The target, a DUF3037 domain-containing protein or one domain of it: MPAGEPFAYAVLRVIPDLERGECVNAGVVLFCRRARFLEARTAVDEARLHALAPTADGVAIAAYLRTLELIAAGDPAGGPVAAQEPSERFHWLVAPASTIVQPSTVHTGLTQDAPATLTRLMTRLVG

The starting binder, an antibody Fv: VH: QVQLQESGPGLVKPSETLSLTCTVSGGGSLEGGYLYTWIRQSPGKGLEWIGHIFGGEYTEYNPSLKSRLTISIDTSKTQFSLKLSSVTAADTAIYYCVRIPFIRFKVIWGQGTMVTVSS VL: DIQMTQSPSSLSASVGDRVTITCQASQDIGDDLNWYQQKPGKAPKLLIYDTKKLQTGVPSRFSGSGSGTDFTFTISSLQPEDIATYFCQHDEDLPPAFGGGTKVEIK

Predicted structure:
């Protein structure tokens, strides 16, 4: 039985108040080098965000998450990082940051279908 | 500084099991995002990838060795290990443990340990 | 399995010479090719990853180029400390594989 291909992922978390450090999961970025797959998918649960931070700027958060999706896709609208090779874009997306959107530590696994794995992770971790 | 150190017997009899351990120090627990890897180098043959373990439980093995090979991890001891059964003289080599990142290409090698298969 | 054919197997050159080593993959590996240096009695050391990217601390006299199936490693001006065996390596598919190596010596 085929074992699949190694992949890495991180959860993208919104931290509306950096001093408090409380977060809401809002996306997953997944890289499978052998399948040449890199995608970030985001979704903000407005009820959770509001419960955590009633004054959070949801529009600004959504725009920033959209930029991360564009960077993962290599779309020039995501800015200069989007022009880099997939492994470099993944590295940038999961690098430690002190912004209101931050990645988790990187996790790894095996996948036989990277898009399907990303969908499952979105459902389980974000959904 | 993260460091890797191989340990195990330097001499193994034919048909027995070669068993090596790699101790990872200087990095806390065994971190995610890395491929904890075994590579060997035989005299005159060059470098051969053996296999790796990642995500605490997932393995990939060189198909040429897969039937004889087990790689495992012990996170409580910050170690990962290699077992290769039914060894022959062809398995005589320097064995390296190697930490290879998914996200940053900063590769860390152990010093290597010579294993000789001989009666 | 993807085979890596590396040439030459050995070479001798003078200090200051330009040294070139080639690797050919049996199928398209994109830019998934790394170059390692191994000095006698030491573990291999990664010099170049993803065809042309220098690892931190690697002198700029080392470079890599190519894509697809044909790849080149160059030392622009050979130094005495560059005596080593050099290996190309792909990680495109299972199993990852190394070239046979090129032993570089000083005349």
């Amino acid at each position: 039985m085929p074992a699949g291909e190694p992949f890495a992922y991180a959860v993208l978390r919104v931290i509306p108040d950096l001093e408090r450090g409380e977060c809401v999961n809002a996306g997953v970025v997944l890289f499978c080098r052998r399948a040449r797959f890199l995608e970030a998918r985001t979704a903000v649960d407005e009820a959770r965000l509001h419960a955590l931070a009633p004054t959070a700027d949801g529009v600004a958060i959504a725009a920033y998450l959209r930029t991360l999706e564009l960077i993962a896709a290599g779309d020039p609208a995501g800015g200069p990082v989007a022009a880099q090779e997939p492994s470099e874009r993944f590295h940038w997306l999961v690098a430690p940051a002190s912004t209101i959107v931050q990645p988790s530590t990187v996790h790894t696994g095996l996948t036989q279908d990277a898009p399907a794995t990303l969908t499952r992770l979105m459902t389980r971790l974000v959904g | 500084q993260v460091q890797l150190q191989e340990s195990g017997p330097g001499l193994v009899k034919p048909s027995e099991t070669l068993s090596l351990t790699c101790t990872v120090s200087g990095g806390g627990s065994l971190e995610g995002g890395y491929l904890y890897t075994w590579i060997r180098q035989s005299p005159g043959k060059g470098l051969e990838w053996i296999g790796h373990i990642f995500g605490g439980e997932y393995t990939e093995y060189n198909p040429s060795l897969k039937s004889r090979l087990t790689i495992s991890i012990d996170t409580s001891k910050t170690q990962f290990s290699l077992k290769l059964s039914s060894v022959t003289a062809a398995d005589t080599a320097i064995y390296y443990c190697v930490r290879i990142p998914f996200i940053r290409f900063k590769v860390i090698w152990g010093q290597g340990t010579m294993v000789t298969v001989s009666s | 399995d993807i085979q890596m054919t590396q040439s030459p197997s050995s070479l001798s050159a003078s200090v200051g010479d330009r040294v070139t080593i080639t690797c050919q993959a049996s199928q398209d590996i994109g830019d998934d090719l790394n170059w390692y240096q191994q000095k006698p009695g030491k573990a291999p050391k990664l010099l170049i990853y993803d065809t042309k990217k220098l690892q931190t601390g690697v002198p700029s006299r080392f470079s890599g180029s190519g894509s697809g199936t044909d790849f080149t490693f160059t030392i622009s001006s050979l130094q005495p400390e560059d005596i080593a065996t050099y290996f190309c390596q792909h990680d495109e598919d299972l199993p990852p594989a190394f070239g046979g190596g090129t032993k570089v010596e000083i005349k």

Binder residues carry H: or L: for the heavy or light chain, and unprefixed residues belong to the target. Numbering is sequential along each chain. The site has an uncharged patch around Pro6, Phe7, Ala8, Thr108, Gly109 and Leu110, met by the heavy chain, and a basic cluster of Arg33, Arg34 and Arg36, met mainly by light-chain acids. Ser87, Glu88 and Phe90 also make contact.

All structures and outcomes here are computed, not measured. Each round mutates the baseline, the best design so far.

Q: Does H:F102T + L:D50L favour binding or disfavour it?

A: It strongly disfavours predicted binding. In the baseline, H:Phe102 of CDR-H3 lies against Pro6, Phe7, Ala8 and Thr108, while L:Asp50 of CDR-L2 hydrogen-bonds to Ser87. The variant cannot be placed reliably, but threonine probably covers less of the patch, and leucine's side chain cannot hydrogen-bond.

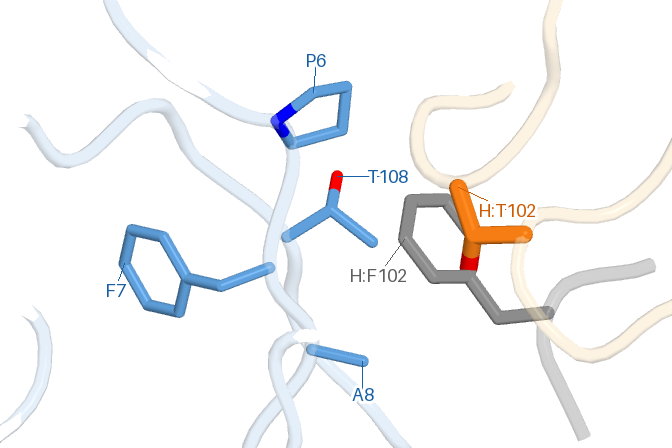
H:F102T beside Pro6, Phe7, Ala8 and Thr108, with the old side chain gray, the new one orange and target residues blue. Throughout, dashed lines are the polar contacts of just the one model drawn; some don't hold up in repeat predictions, and the text doesn't count them.

Q: Does L:D32S + L:L94I strengthen the binder's hold on the target?

A: No, predicted binding gets weaker. L:Asp32 in CDR-L1 forms a salt bridge with Arg33, and L:Leu94 in CDR-L3 only grazes Arg34. The new arrangement is uncertain, though serine may give up the charge pairing while offering little surface in return.

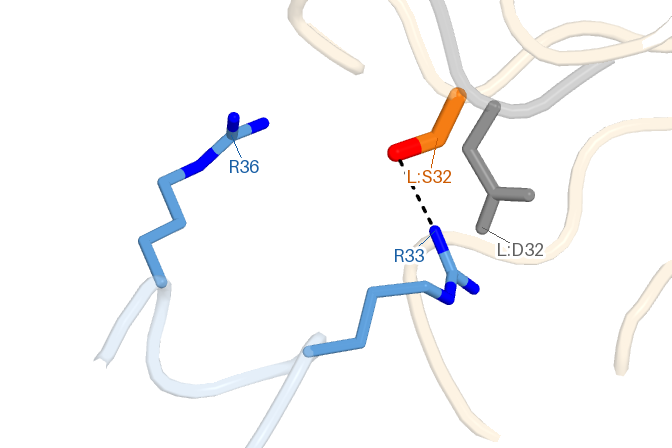
L:D32S with Arg33 and Arg36.

Q: Compare L:D32Y + L:D93S with the baseline: which binds more tightly?

A: The variant, by prediction, and it becomes the baseline. L:Tyr32 trades the salt bridge for a hydrogen bond to Arg33's backbone and rests against Arg33 and Arg36. Aromatic rings suit arginine's flat charged group and long stem, which may explain the gain. L:Ser93, like the aspartate before it, merely brushes Arg34, though its share cannot be separated. Elsewhere, H:Phe102 reaches Phe31 and L:Asp31 pairs with Arg36, while L:Asp91 lets go of Arg34.

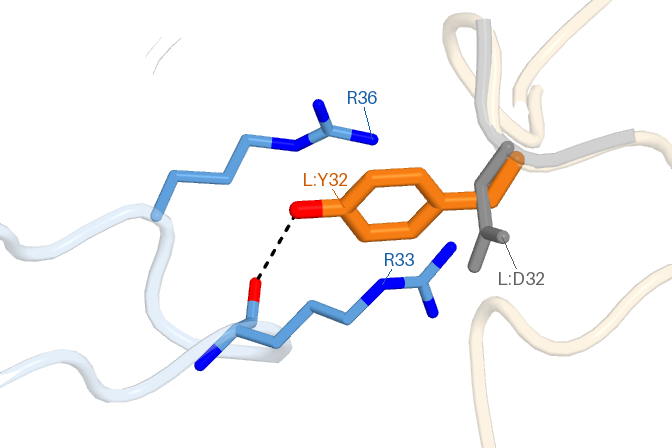
L:D32Y with Arg33 and Arg36.

Q: Does H:G55Y + L:Y32V improve recognition of the target?

A: No, modelled recognition worsens sharply, and no dependable complex emerges. Valine lacks the reach and hydroxyl that L:Tyr32 offers the arginines. In CDR-H2, H:Gly55 makes a backbone hydrogen bond to Thr108, an approach that a bulky side chain could disturb.

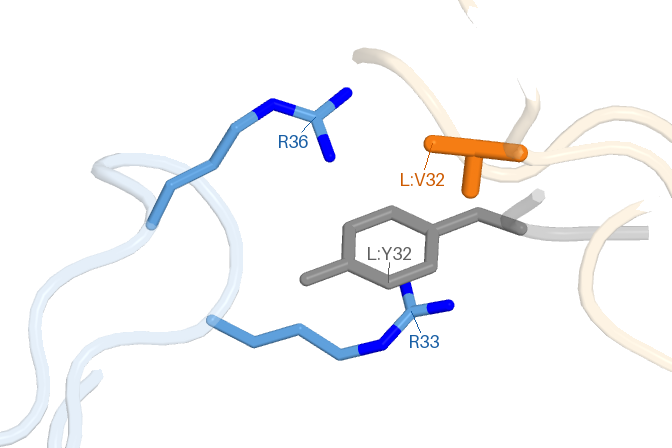
L:Y32V with Arg33 and Arg36.

Q: Up, down or flat: binding after H:Y58D + L:G30Y?

A: Flat, in the prediction, so neither mutation is kept. H:Tyr58 in CDR-H2 covers Gly109 and Leu110, whereas aspartate retains only Leu110. In CDR-L1, L:Tyr30 leans on Arg36, which glycine hardly reaches. A loss and a gain may cancel, or both may be minor.

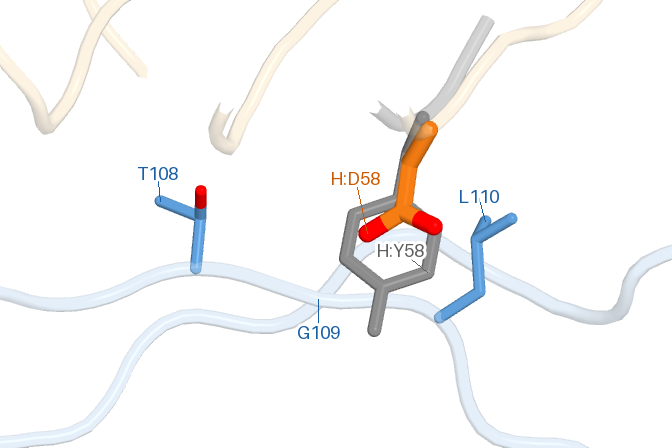
H:Y58D with Thr108, Gly109 and Leu110.

Q: Does H:G55T + H:Y58F favour binding or disfavour it?

A: It heavily disfavours computed binding. H:Thr55 still hydrogen-bonds to Thr108, replacing glycine's backbone bond, and H:Phe58 keeps Leu110 but loses Gly109. CDR-H3 gains Phe90 while losing contacts with Phe31, Ser87 and Arg33. Since the previous round also loses Gly109 without a net penalty, position 55 is the likelier cause.

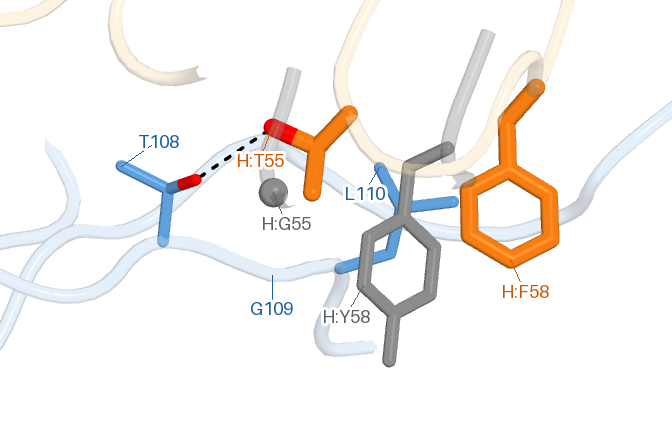
H:G55T + H:Y58F with Thr108, Gly109 and Leu110.

Q: Does L:Y32N + L:E92K strengthen the binder's hold?

A: No, predicted binding gets much weaker, with the binder's position unresolved. Asparagine removes the ring lying against Arg33 and Arg36. L:Glu92 in CDR-L3 forms a salt bridge with Arg36, so lysine would be expected to turn attraction into repulsion.

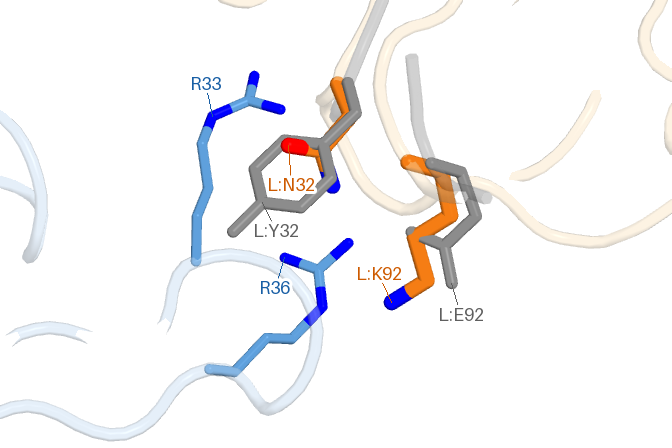
L:Y32N + L:E92K laid onto the earlier design's pose, with Arg33 and Arg36.

Q: Compare H:R104D + L:D91E with the baseline: which binds more tightly?

A: The baseline, by a wide predicted margin. H:Arg104 in CDR-H3 lies against Arg33 despite their like charges, while aspartate there only skims His91. In CDR-L3, L:Glu91 keeps the salt bridge to Arg33 but loses L:Asp91's backbone hydrogen bond to it. Contacts with Phe31 and Ser87 also go. Fit appears to matter here as well as charge.

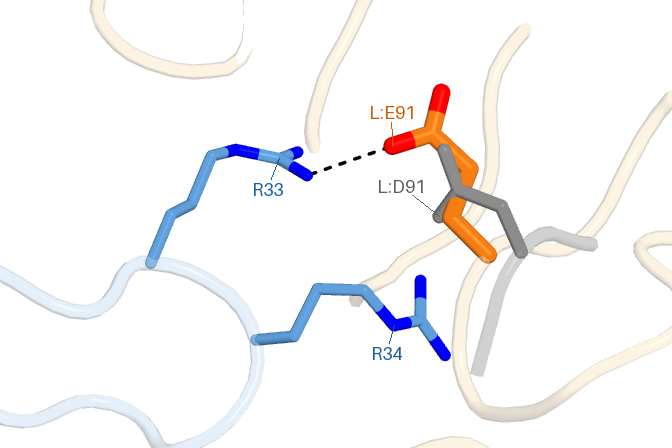
L:D91E with Arg33 and Arg34, the old binder laid onto the new pose.

Q: Does H:F102H + L:D50E improve recognition of the target?

A: No, predicted recognition is far poorer, and the modelled complex is unreliable. Histidine is smaller and more polar than H:Phe102, probably a poor match for Pro6, Phe7, Ala8 and Phe31. L:Asp50 engages both Arg33 and Ser87 in this baseline, and glutamate's extra carbon could misplace the acid.

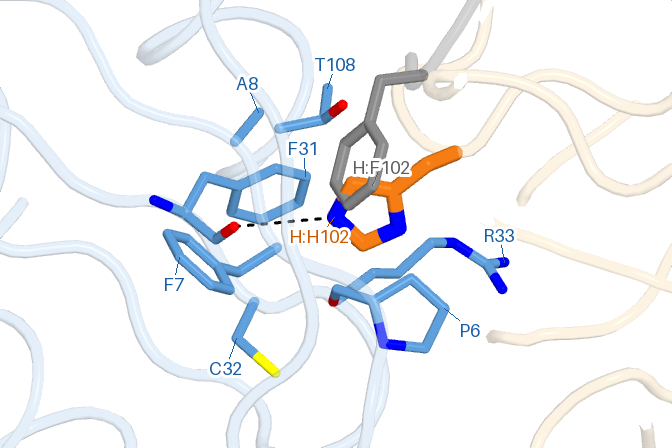
H:F102H with Pro6, Phe7, Ala8, Phe31 and neighbouring residues.

Q: Up, down or flat: binding after H:G55R + L:G30Y?

A: Far down, by prediction. L:Tyr30 again rests on Arg36, and H:Arg55 hydrogen-bonds to Thr108's backbone in place of glycine's bond. However, H:Tyr58 loses Gly109 and H:Glu60 leaves Pro6. L:G30Y is tolerated alongside H:Y58D, so the likelier problem is arginine shifting CDR-H2.

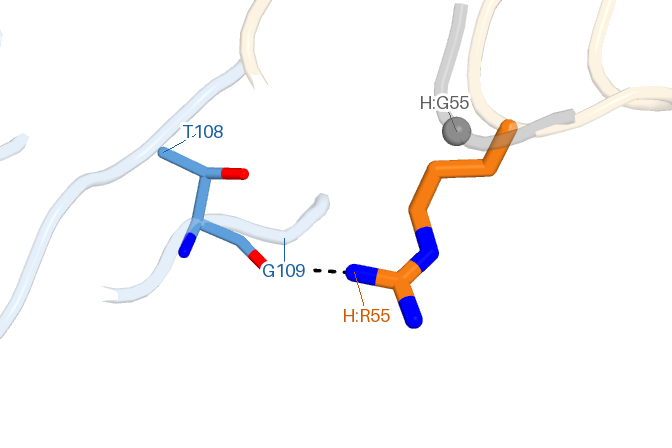
H:G55R with Thr108 and Gly109, the old binder laid onto the new pose.

Q: Does H:H52F + L:S93N favour binding or disfavour it?

A: It greatly disfavours modelled binding. H:His52 in CDR-H2 and L:Ser93 both sit at the fringe of Arg34. Asparagine stays there, and phenylalanine makes no lasting target contact. These small changes do not explain the drop. The effect may be indirect, since H:Gly55 loses its bond to Thr108 and H:Tyr58 loses Gly109, even as CDR-H3 gains Phe90 and His91.

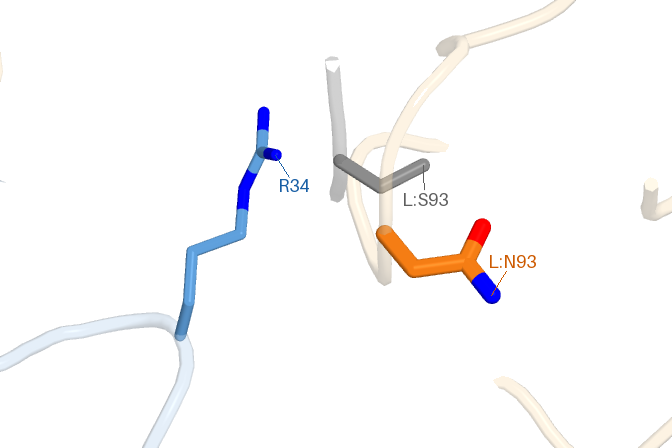
L:S93N with Arg34.

Q: Does H:Y58L + H:F102I strengthen the binder's hold?

A: No, computed binding gets weaker. H:Leu58 retains Leu110 but not Gly109. H:Ile102 touches Pro6 and Thr108, giving up phenylalanine's contacts with Phe7, Ala8 and Phe31. H:Ile103 picks up Ala8 and Phe90, but H:Gly55's hydrogen bond disappears. Hydrophobicity alone seems not to replace the broad rings.

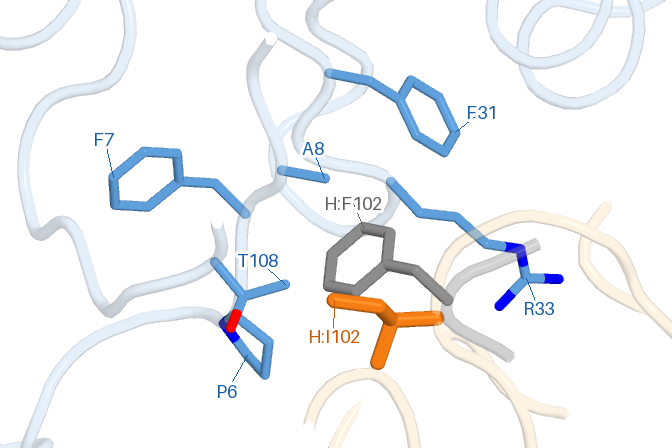
H:F102I with Pro6, Phe7, Ala8, Phe31, Arg33 and Thr108.

Q: Compare L:D50Y + L:D91T with the baseline: which binds more tightly?

A: The baseline is predicted to bind far more tightly. Both aspartates form salt bridges with Arg33, and L:Asp50 also bonds to Ser87. The variant has no trustworthy placement, but removing both acids plausibly leaves Arg33 short of charge partners.

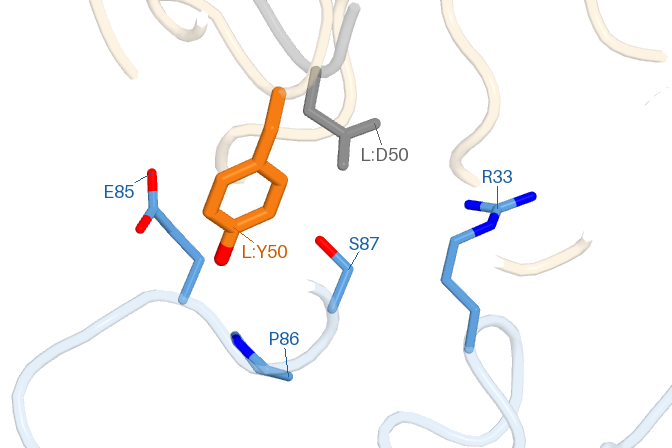
L:D50Y with Arg33, Glu85, Pro86 and Ser87.

Q: Does H:G55R + L:Y32T improve recognition of the target?

A: No, predicted recognition falls steeply, and the binding geometry is unclear. Threonine has a hydroxyl but probably cannot span the distance to Arg33's backbone or cover the arginines as L:Tyr32 does. Arginine at H:55 may again unsettle the loop beside Thr108.

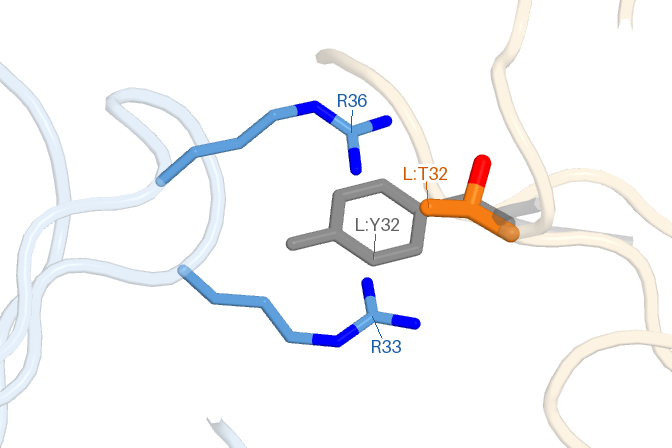
L:Y32T laid onto the earlier design's pose, with Arg33 and Arg36.

Q: Up, down or flat: binding after H:F105G + L:G30Y?

A: Far up, by prediction, and both mutations are kept. L:Tyr30 now hydrogen-bonds to Arg36 as well as lying against it, where glycine offers almost nothing. H:Phe105 in CDR-H3 only grazes His91, and its replacement has no persistent contact. Removing that ring may let the loop settle, since H:Ile103 gains Phe90 and H:Arg104 gains His91 while escaping the like charge of Arg33. L:Lys53 also pairs with Glu85, though contacts with Phe31 and Ser87 are lost. L:G30Y brings no net gain with its earlier partners, so the credit belongs to the combination.

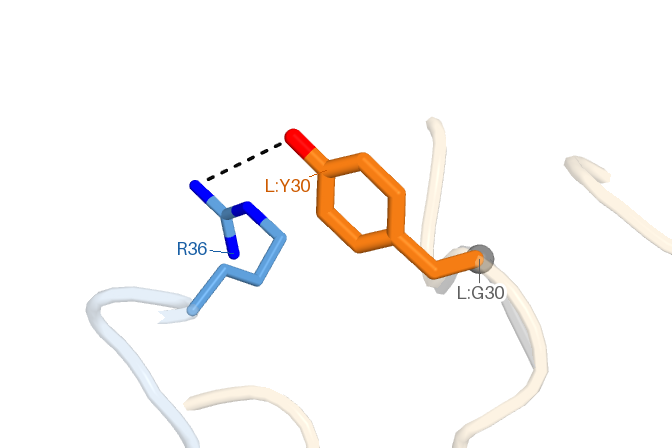
L:G30Y with Arg36.

The best design carries H:F105G + L:G30Y + L:D32Y + L:D93S. It has a confidently modelled interface and is predicted to bind far better than the start: VH: QVQLQESGPGLVKPSETLSLTCTVSGGGSLEGGYLYTWIRQSPGKGLEWIGHIFGGEYTEYNPSLKSRLTISIDTSKTQFSLKLSSVTAADTAIYYCVRIPFIRGKVIWGQGTMVTVSS VL: DIQMTQSPSSLSASVGDRVTITCQASQDIYDYLNWYQQKPGKAPKLLIYDTKKLQTGVPSRFSGSGSGTDFTFTISSLQPEDIATYFCQHDESLPPAFGGGTKVEIK

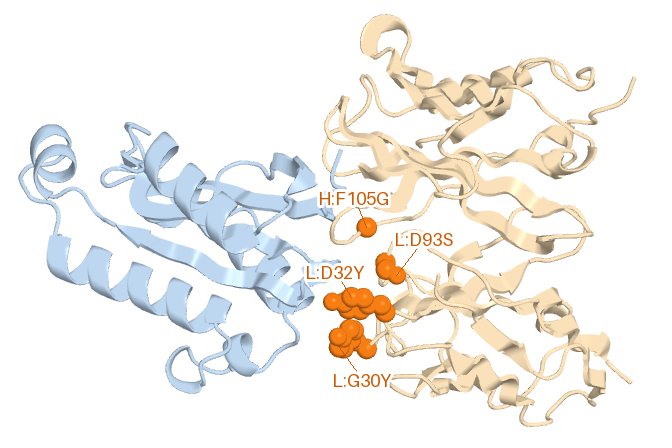
The whole final complex, with the target pale blue, the binder pale orange and side chains that differ from the start as orange spheres.

Since every round pairs two mutations, what this target wants at any single position is an inference. On the uncharged patch, the predictions favour broad aromatic side chains: H:Phe102 over Pro6, Phe7 and Ala8, with H:Phe54 and H:Tyr58 along Thr108 to Leu110, though position 58 appears more forgiving. At the basic cluster, they favour tyrosines at L:30 and L:32 against Arg36 and Arg33, backed by short acids at L:50 and L:91 for Arg33. H:Glu60 pairs with Arg34, L:Lys53 with Glu85 and Glu88, and H:Ile103 and H:Arg104 cover Phe90 and His91, with glycine beside them at H:105.

The predictions argue against adding a side chain at H:55, shrinking H:Phe102 or L:Tyr32, lengthening or neutralising the aspartates that hold Arg33, and putting a positive charge at L:92 opposite Arg36.